Interviewer: The target is a GOLD domain-containing protein from Flavobacteriaceae. The site is a patch of its loops, and the binder is a nanobody.

Target sequence: MKSISLIALFTLHLSFTACKTDDTPNDIICTLEYVYGLNVTLIDATNSNKITEDITVVATDGNYEEILTLGVDSFFGAGERAGTYTITITSANYQTYVSNPIELDANECHVIPKVIEITLQPI

Starting nanobody: QWQLVESGGGLVQAGGSLRLSCTASGFDSSDALTGWYRQTAGNEREWVAFIFGDGLTSYADSVKGRFTISRDNAKNTVYLQMNSLKPEDTAVYYCAASIPGIPEPSWGQGTPVTVSS

A model of the two together, with the target as the first chain:
Amino acid sequence: MKSISLIALFTLHLSFTACKTDDTPNDIICTLEYVYGLNVTLIDATNSNKITEDITVVATDGNYEEILTLGVDSFFGAGERAGTYTITITSANYQTYVSNPIELDANECHVIPKVIEITLQPI
Amino acid sequence: QWQLVESGGGLVQAGGSLRLSCTASGFDSSDALTGWYRQTAGNEREWVAFIFGDGLTSYADSVKGRFTISRDNAKNTVYLQMNSLKPEDTAVYYCAASIPGIPEPSWGQGTPVTVSS
């Protein structure tokens, strides 16, 4: 007898959990940090050294164009700007490089950085 | 020097609308992460909305569907259109920007919004 009572108890448990939604407040706290979407390190194919001098790194997304800025030993750009980027690198000392398309996404607060290493062939 | 000047705050009845404006000077707002925060007495500033360099927008859950952030590049101005206002939207609204190469964010002085029931 009583098997039916067990089924009814299961349905009551489901109803009770309907009070459920996590009552946490909106937990998204967006900071005002300026986030660069592209972090590009250039490597010489013959000696594995980082390349920081006599080099131009351009990121393009359709009509948008930006020359990346050298930090310590890497090039930065696409700050807080999502998109589909192509990187073009030109130099008197290295063969011209053109990347495949790079998808750069954002979450609710910031662009999501991509760390990219590109190996360049000397002329 | 960088400046942000807010305007458009005031008193409005619940269900009403306001449009806040934030005019930037000294930098191009399209090159910055620009947005709105709000603050009630005794609380930390709460994020409301961002507009990104590529024109993407994001919103806090509490305002999604009611508020719209936009930018007029010709006027170097960012707007917050606030519709279906509720008493809990009562706050001082601050415009804020993160400018590339500048470690400290730029803040406006705030514009008070009061939503009466």

How should I read the comparisons?

Designer: Every structure and every effect on binding here is computed, not measured. Each design is the running best with one swap, judged against that running best. Residues are numbered sequentially along each chain, not by an antibody scheme.

Interviewer: In the binder's CDR3, S98 hydrogen-bonds to the backbone of target L32 and rests against L32 and Y34. What does S98->A do?

Designer: It ranks higher and becomes the running best. A98 gives up the hydrogen bond but touches target L32, E33 and Y34. A small nonpolar group probably suits this spot better than a hydroxyl.

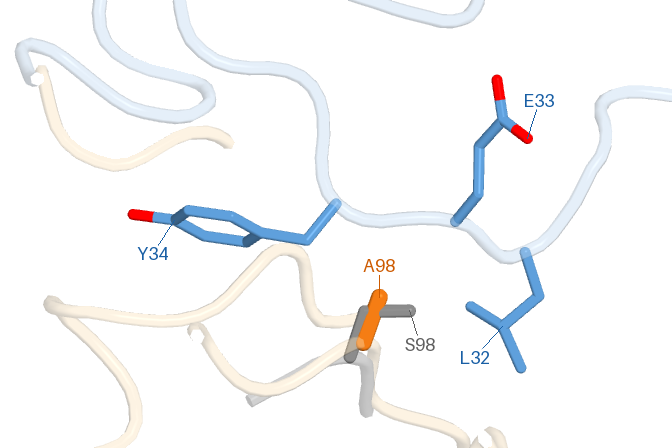
S98->A beside target L32, E33 and Y34, with the old side chain gray, the new one orange and target residues blue. Throughout, dashed lines are the polar contacts of just the one model drawn; the description keeps to bonds found in a majority of the models.

Interviewer: G53, in CDR2, only grazes target E80. What about G53->T?

Designer: That design ranks far better, and the swap is carried forward. T53 hydrogen-bonds to the backbone of target G79 and E80, while binder W47 picks up contact with target I28. Threonine may fill a gap and steady a loop that glycine leaves flexible.

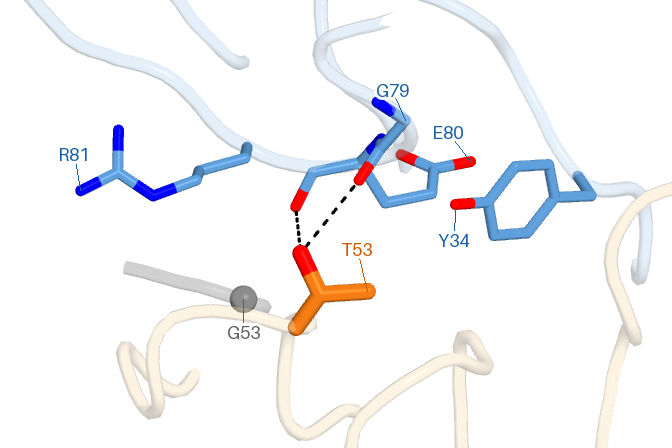
G53->T with target Y34, G79, E80 and R81.

Interviewer: Its neighbor F52 lies against target E80, C109 and H110. How does F52->N fare?

Designer: It ranks far lower, so F52 stays. The predictions cannot place this nanobody on the target reliably. A small polar amide presumably cannot replace the ring's broad surface.

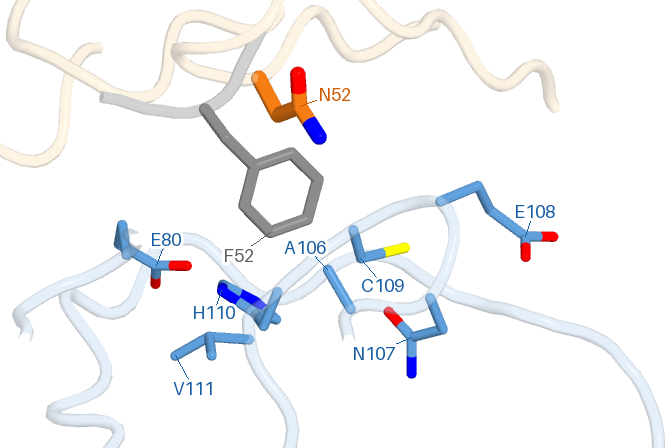
F52->N with target E80 and the stretch from A106 to V111.

Interviewer: Also in CDR2, F50 contacts target C30, L32 and C109. And F50->R?

Designer: The design underperforms in silico and is set aside. R50 still meets target C30 and C109 and hydrogen-bonds to the backbone of T31 and C109, but leaves L32. Elsewhere, binder F52 gains target A106, and binder A98 loses target E33. The new bonds may not repay burying a charge among nonpolar groups.

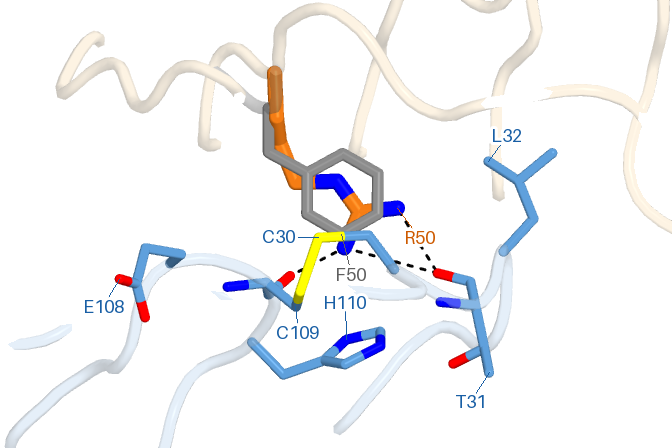
F50->R with target C30, T31, L32 and C109.

Interviewer: L33, in CDR1, leans on target E80. What happens with L33->N?

Designer: It is predicted to be severely damaging, and L33 is retained. No dependable pose emerges. Although E80 is charged, its side chain has a nonpolar stem, which leucine may cover better than a polar residue does.

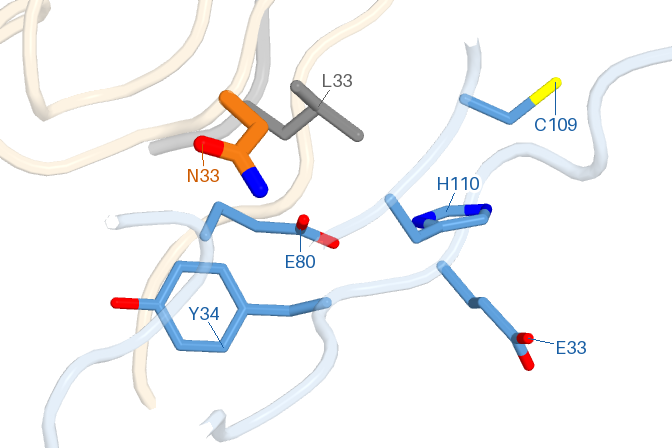
L33->N laid onto the earlier design's pose, with target Y34, E80 and C109.

Interviewer: Back to binder F50, against target C30, L32 and C109. What does F50->W give?

Designer: A design that ranks far worse and is dropped. W50 keeps those partners and adds a hydrogen bond to the backbone of target C109, so the contacts don't explain the result. The larger ring may fit only with strain.

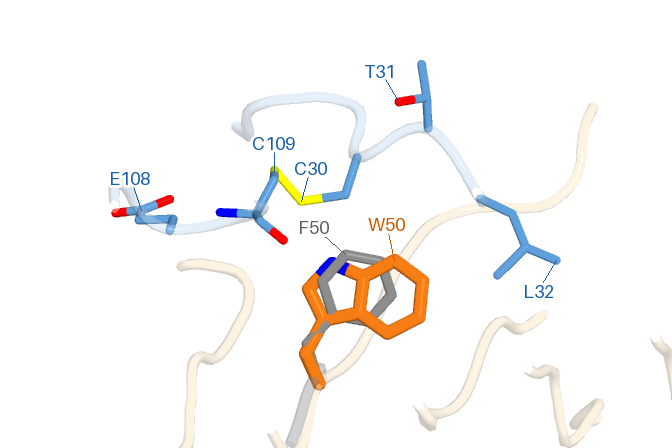
F50->W with target C30, L32 and C109.

Interviewer: And F50->I, replacing that same phenylalanine at target C30, L32 and C109?

Designer: It also ranks far lower, leaving F50 in place. I50 reaches only target C109, and binder W47 loses target I28, although binder K64 gains a salt bridge with target E108. A shorter, branched side chain seems unable to span the patch.

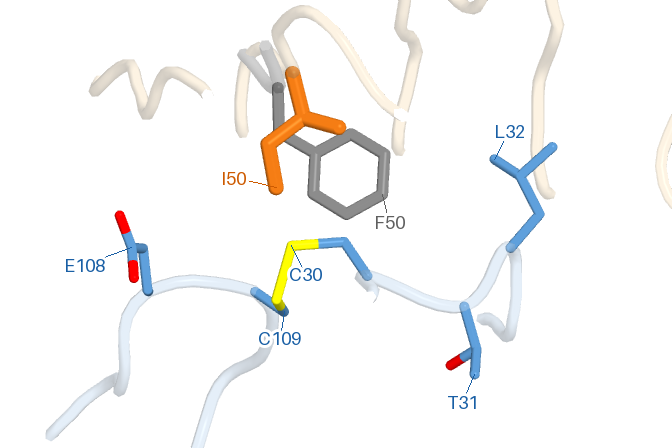
F50->I with target C30, L32, E108 and C109.

Interviewer: Binder T53 hydrogen-bonds to the backbone of target G79 and E80. What of T53->V?

Designer: It is predicted to be tolerated, with no clear gain, so T53 stays. V53 makes a backbone-to-backbone hydrogen bond with target E80 and touches E80 and R81, while binder F52 gains target A106. Valine has threonine's shape without the hydroxyl, which suggests that shape matters most here.

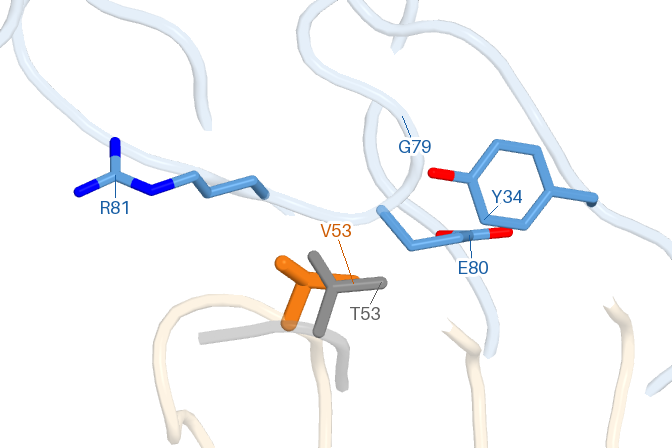
T53->V with target G79, E80 and R81.

Interviewer: Binder F52 covers target E80, C109 and H110. What comes of F52->M?

Designer: The swap is predicted to destabilize the complex greatly and is not kept. M52 touches target A106 and H110 but lets go of E80 and C109, and binder W47 loses target I28. Being nonpolar is apparently not enough, since a flexible chain may not bridge the two target loops as a flat ring does.

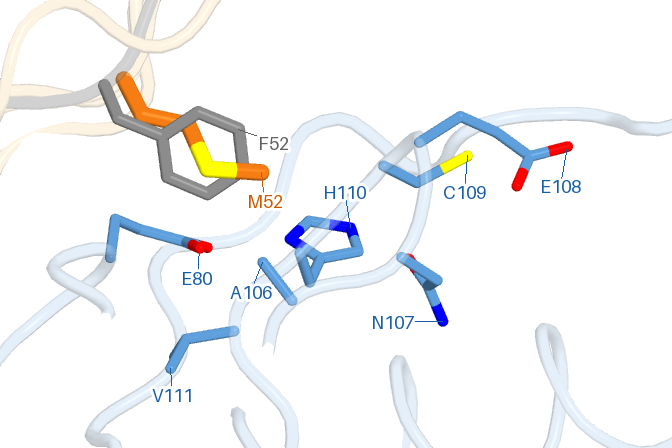
F52->M with target E80, A106, C109 and H110.

Interviewer: D54, in CDR2, sits against target R81. How does D54->G compare?

Designer: It outperforms the running best in silico and takes its place. G54 only brushes target E80 and R81, but binder F52 now reaches target A106, and binder T53 settles against target E80. Removing an acid beside an arginine looks costly, yet glycine may let the loop seat its other residues better.

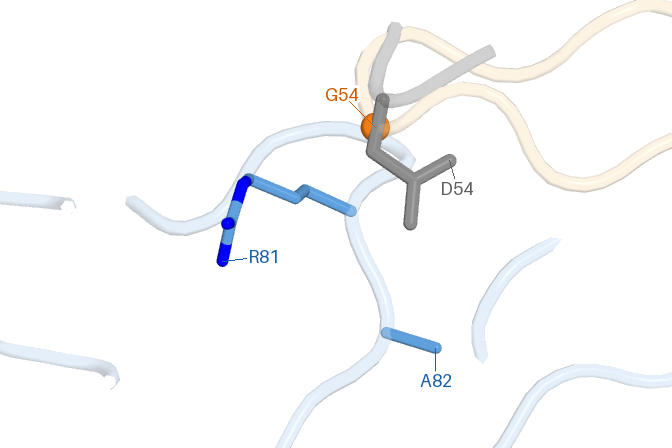
D54->G with target R81 and A82.

Interviewer: Binder D28, in CDR1, has no lasting contact with the target. Where does D28->T land?

Designer: It ranks about level with the running best, which keeps D28. T28 does not engage the target either, so the charge at this position probably matters little to the interface.

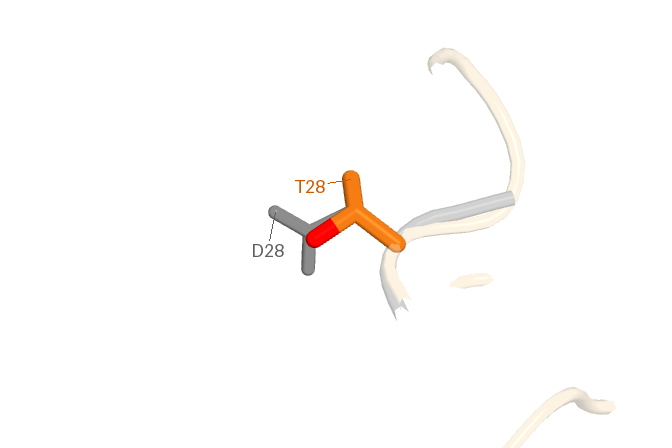
D28->T, with no target residue near enough to be drawn.

Interviewer: Binder T34, also in CDR1, has no regular partner on the target. What does T34->M do?

Designer: The ranking hardly moves, and T34 remains. M34 finds no partner either. The longer side chain seems to be accommodated without adding anything to the interface.

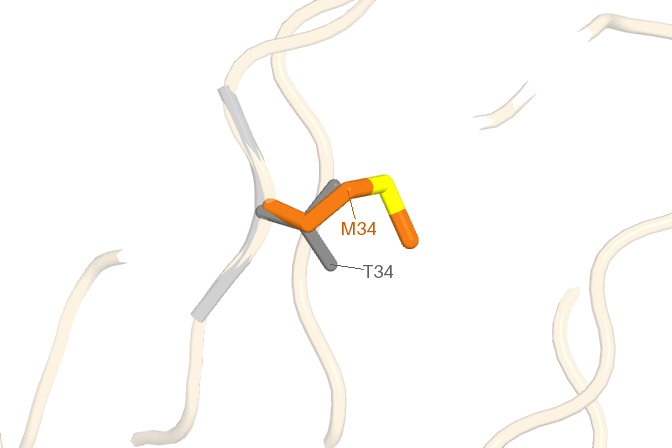
T34->M, with no target residue close enough to show.

Interviewer: In CDR3, A98 rests against target L32, E33 and Y34. How about A98->V?

Designer: That design ranks lower, so alanine is kept. V98 touches the same target residues, and the contacts alone give no reason for the drop. The space may simply suit a methyl group better than a branched side chain.

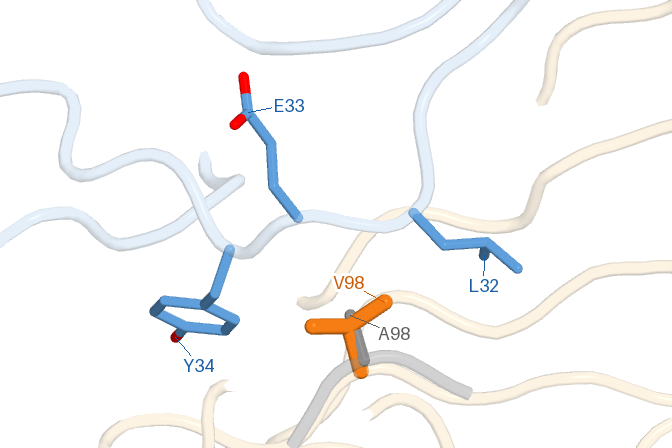
A98->V, with the old binder laid onto the new pose, beside target L32, E33 and Y34.

Interviewer: Binder T53 now lies against target E80 as well as hydrogen-bonding to the backbone of G79 and E80. What happens with T53->Y?

Designer: It underperforms by a wide margin in silico, and T53 stays. Y53 loses those hydrogen bonds and meets target Y64 and R81 instead. Binder W47 also parts from target I28, and binder F52 from target A106. The ring is probably too large for a space that takes threonine or valine, and may shift the whole nanobody.

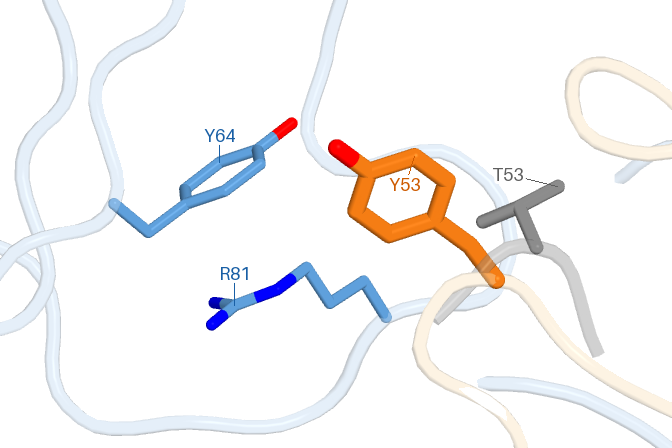
T53->Y, with the old binder laid onto the new pose, beside target Y64 and R81.

Interviewer: P100, in CDR3, sits on target Y34. What is the prediction for P100->E?

Designer: Essentially a tie, so the running best keeps P100. E100 holds on to target Y34 and also touches and hydrogen-bonds to Y36. That extra bond may only offset the cost of drawing a charge away from water or losing proline's rigidity.

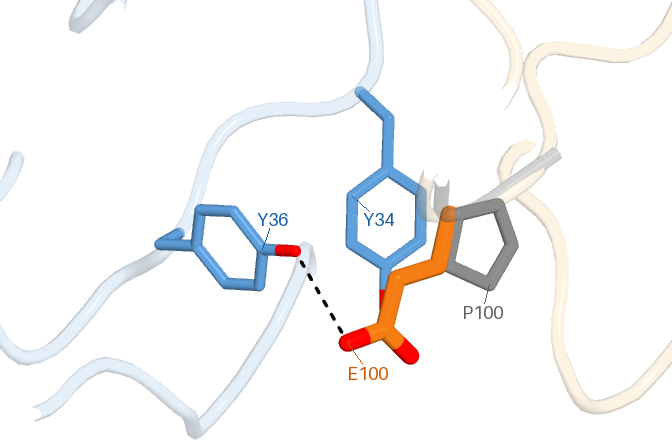
P100->E with target Y34 and Y36.

Interviewer: Return to binder L33, resting on target E80. How does L33->E fare?

Designer: It is predicted to be strongly destabilizing, and leucine stays. As with asparagine, the nanobody has no trustworthy placement on the target. Both swaps remove nonpolar cover, and glutamate may additionally repel target E80.

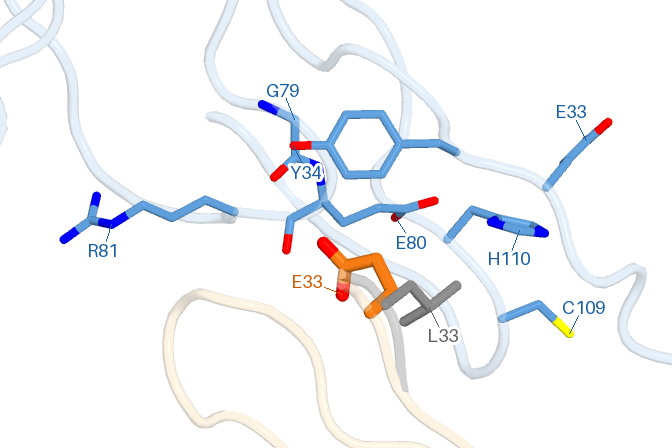
L33->E laid onto the earlier design's pose, with target Y34, E80, R81 and C109.

Interviewer: Binder F50 spans target C30, L32 and C109. What about F50->V?

Designer: It ranks worse and is not carried forward. V50 loses those partners and only skims target E108. Valine is probably too short for the patch, though the contacts don't explain why it costs less than isoleucine.

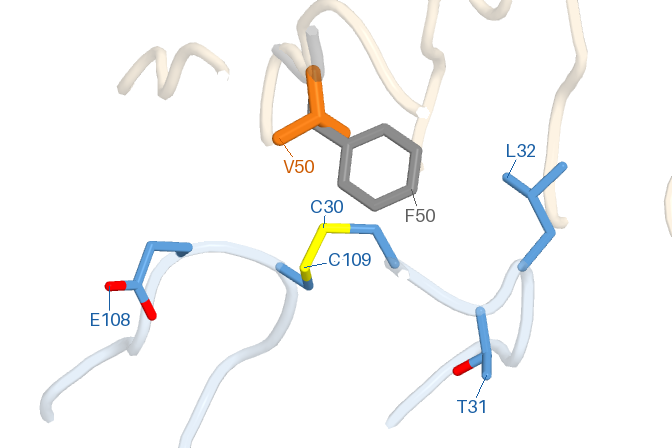
F50->V with target C30, L32, E108 and C109.

Interviewer: L56, in CDR2, makes glancing contact with target A82. And L56->I?

Designer: The swap is predicted to be tolerated without benefit, so L56 remains. I56 touches target A82 just as lightly. At the rim of the interface, moving a branch along the side chain seems to make little difference.

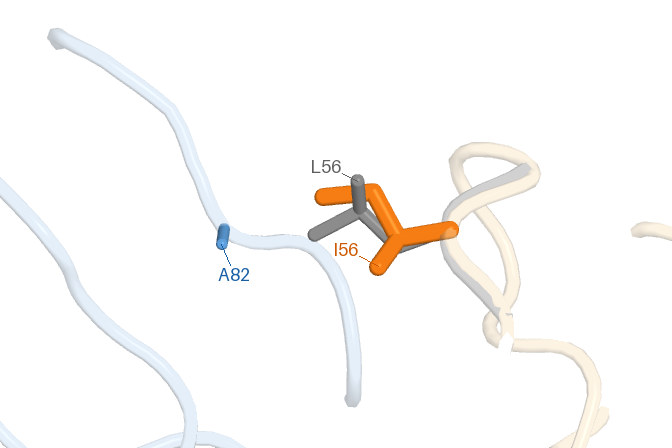
L56->I with target A82.

Interviewer: G101, in CDR3, just reaches target Y36. What does G101->A give?

Designer: A design that ranks about the same, leaving G101 in place. A101 has no consistent contact with the target, and binder E46 comes close to the like-charged target D27. Neither change appears to carry much weight.

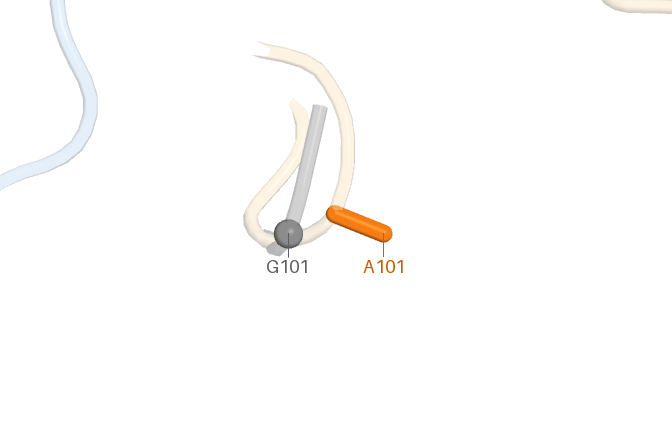
G101->A, with no target residue near enough to appear.

Interviewer: Which design is the best overall?

Designer: The one carrying S98->A + G53->T + D54->G. It ranks far higher than the starting nanobody, and its interface is predicted with confidence.

Final nanobody: QWQLVESGGGLVQAGGSLRLSCTASGFDSSDALTGWYRQTAGNEREWVAFIFTGGLTSYADSVKGRFTISRDNAKNTVYLQMNSLKPEDTAVYYCAAAIPGIPEPSWGQGTPVTVSS

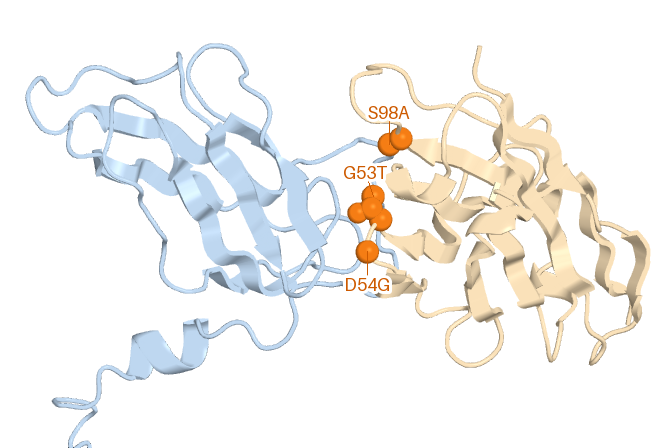
The whole final complex, with the target pale blue, the binder pale orange and the side chains that differ from the start as orange spheres.

Interviewer: So what does this target want from a binder?

Designer: The predictions favor a closely fitted nonpolar core. Binder F50 spans target C30, L32 and C109, binder F52 links target E80 to A106, C109 and H110, and binder L33 covers target E80. Every replacement tried at these positions ranks lower, even those that add hydrogen bonds or a salt bridge.

Around that core, they favor a compact branched residue, threonine or valine, at binder position 53, glycine over aspartate at 54, and alanine over serine or valine at 98. Binder Y37, A96, P105 and W107 also surround target L32, while binder W47 and S58 meet target E108, but no swap tests them. Binder positions 28, 34, 56, 100 and 101 accept the swaps tried with little predicted effect.

What the predictions disfavor is a polar or acidic residue at binder position 33, giving up phenylalanine at 50 or 52, glycine or a bulky ring at 53, and added bulk at 98.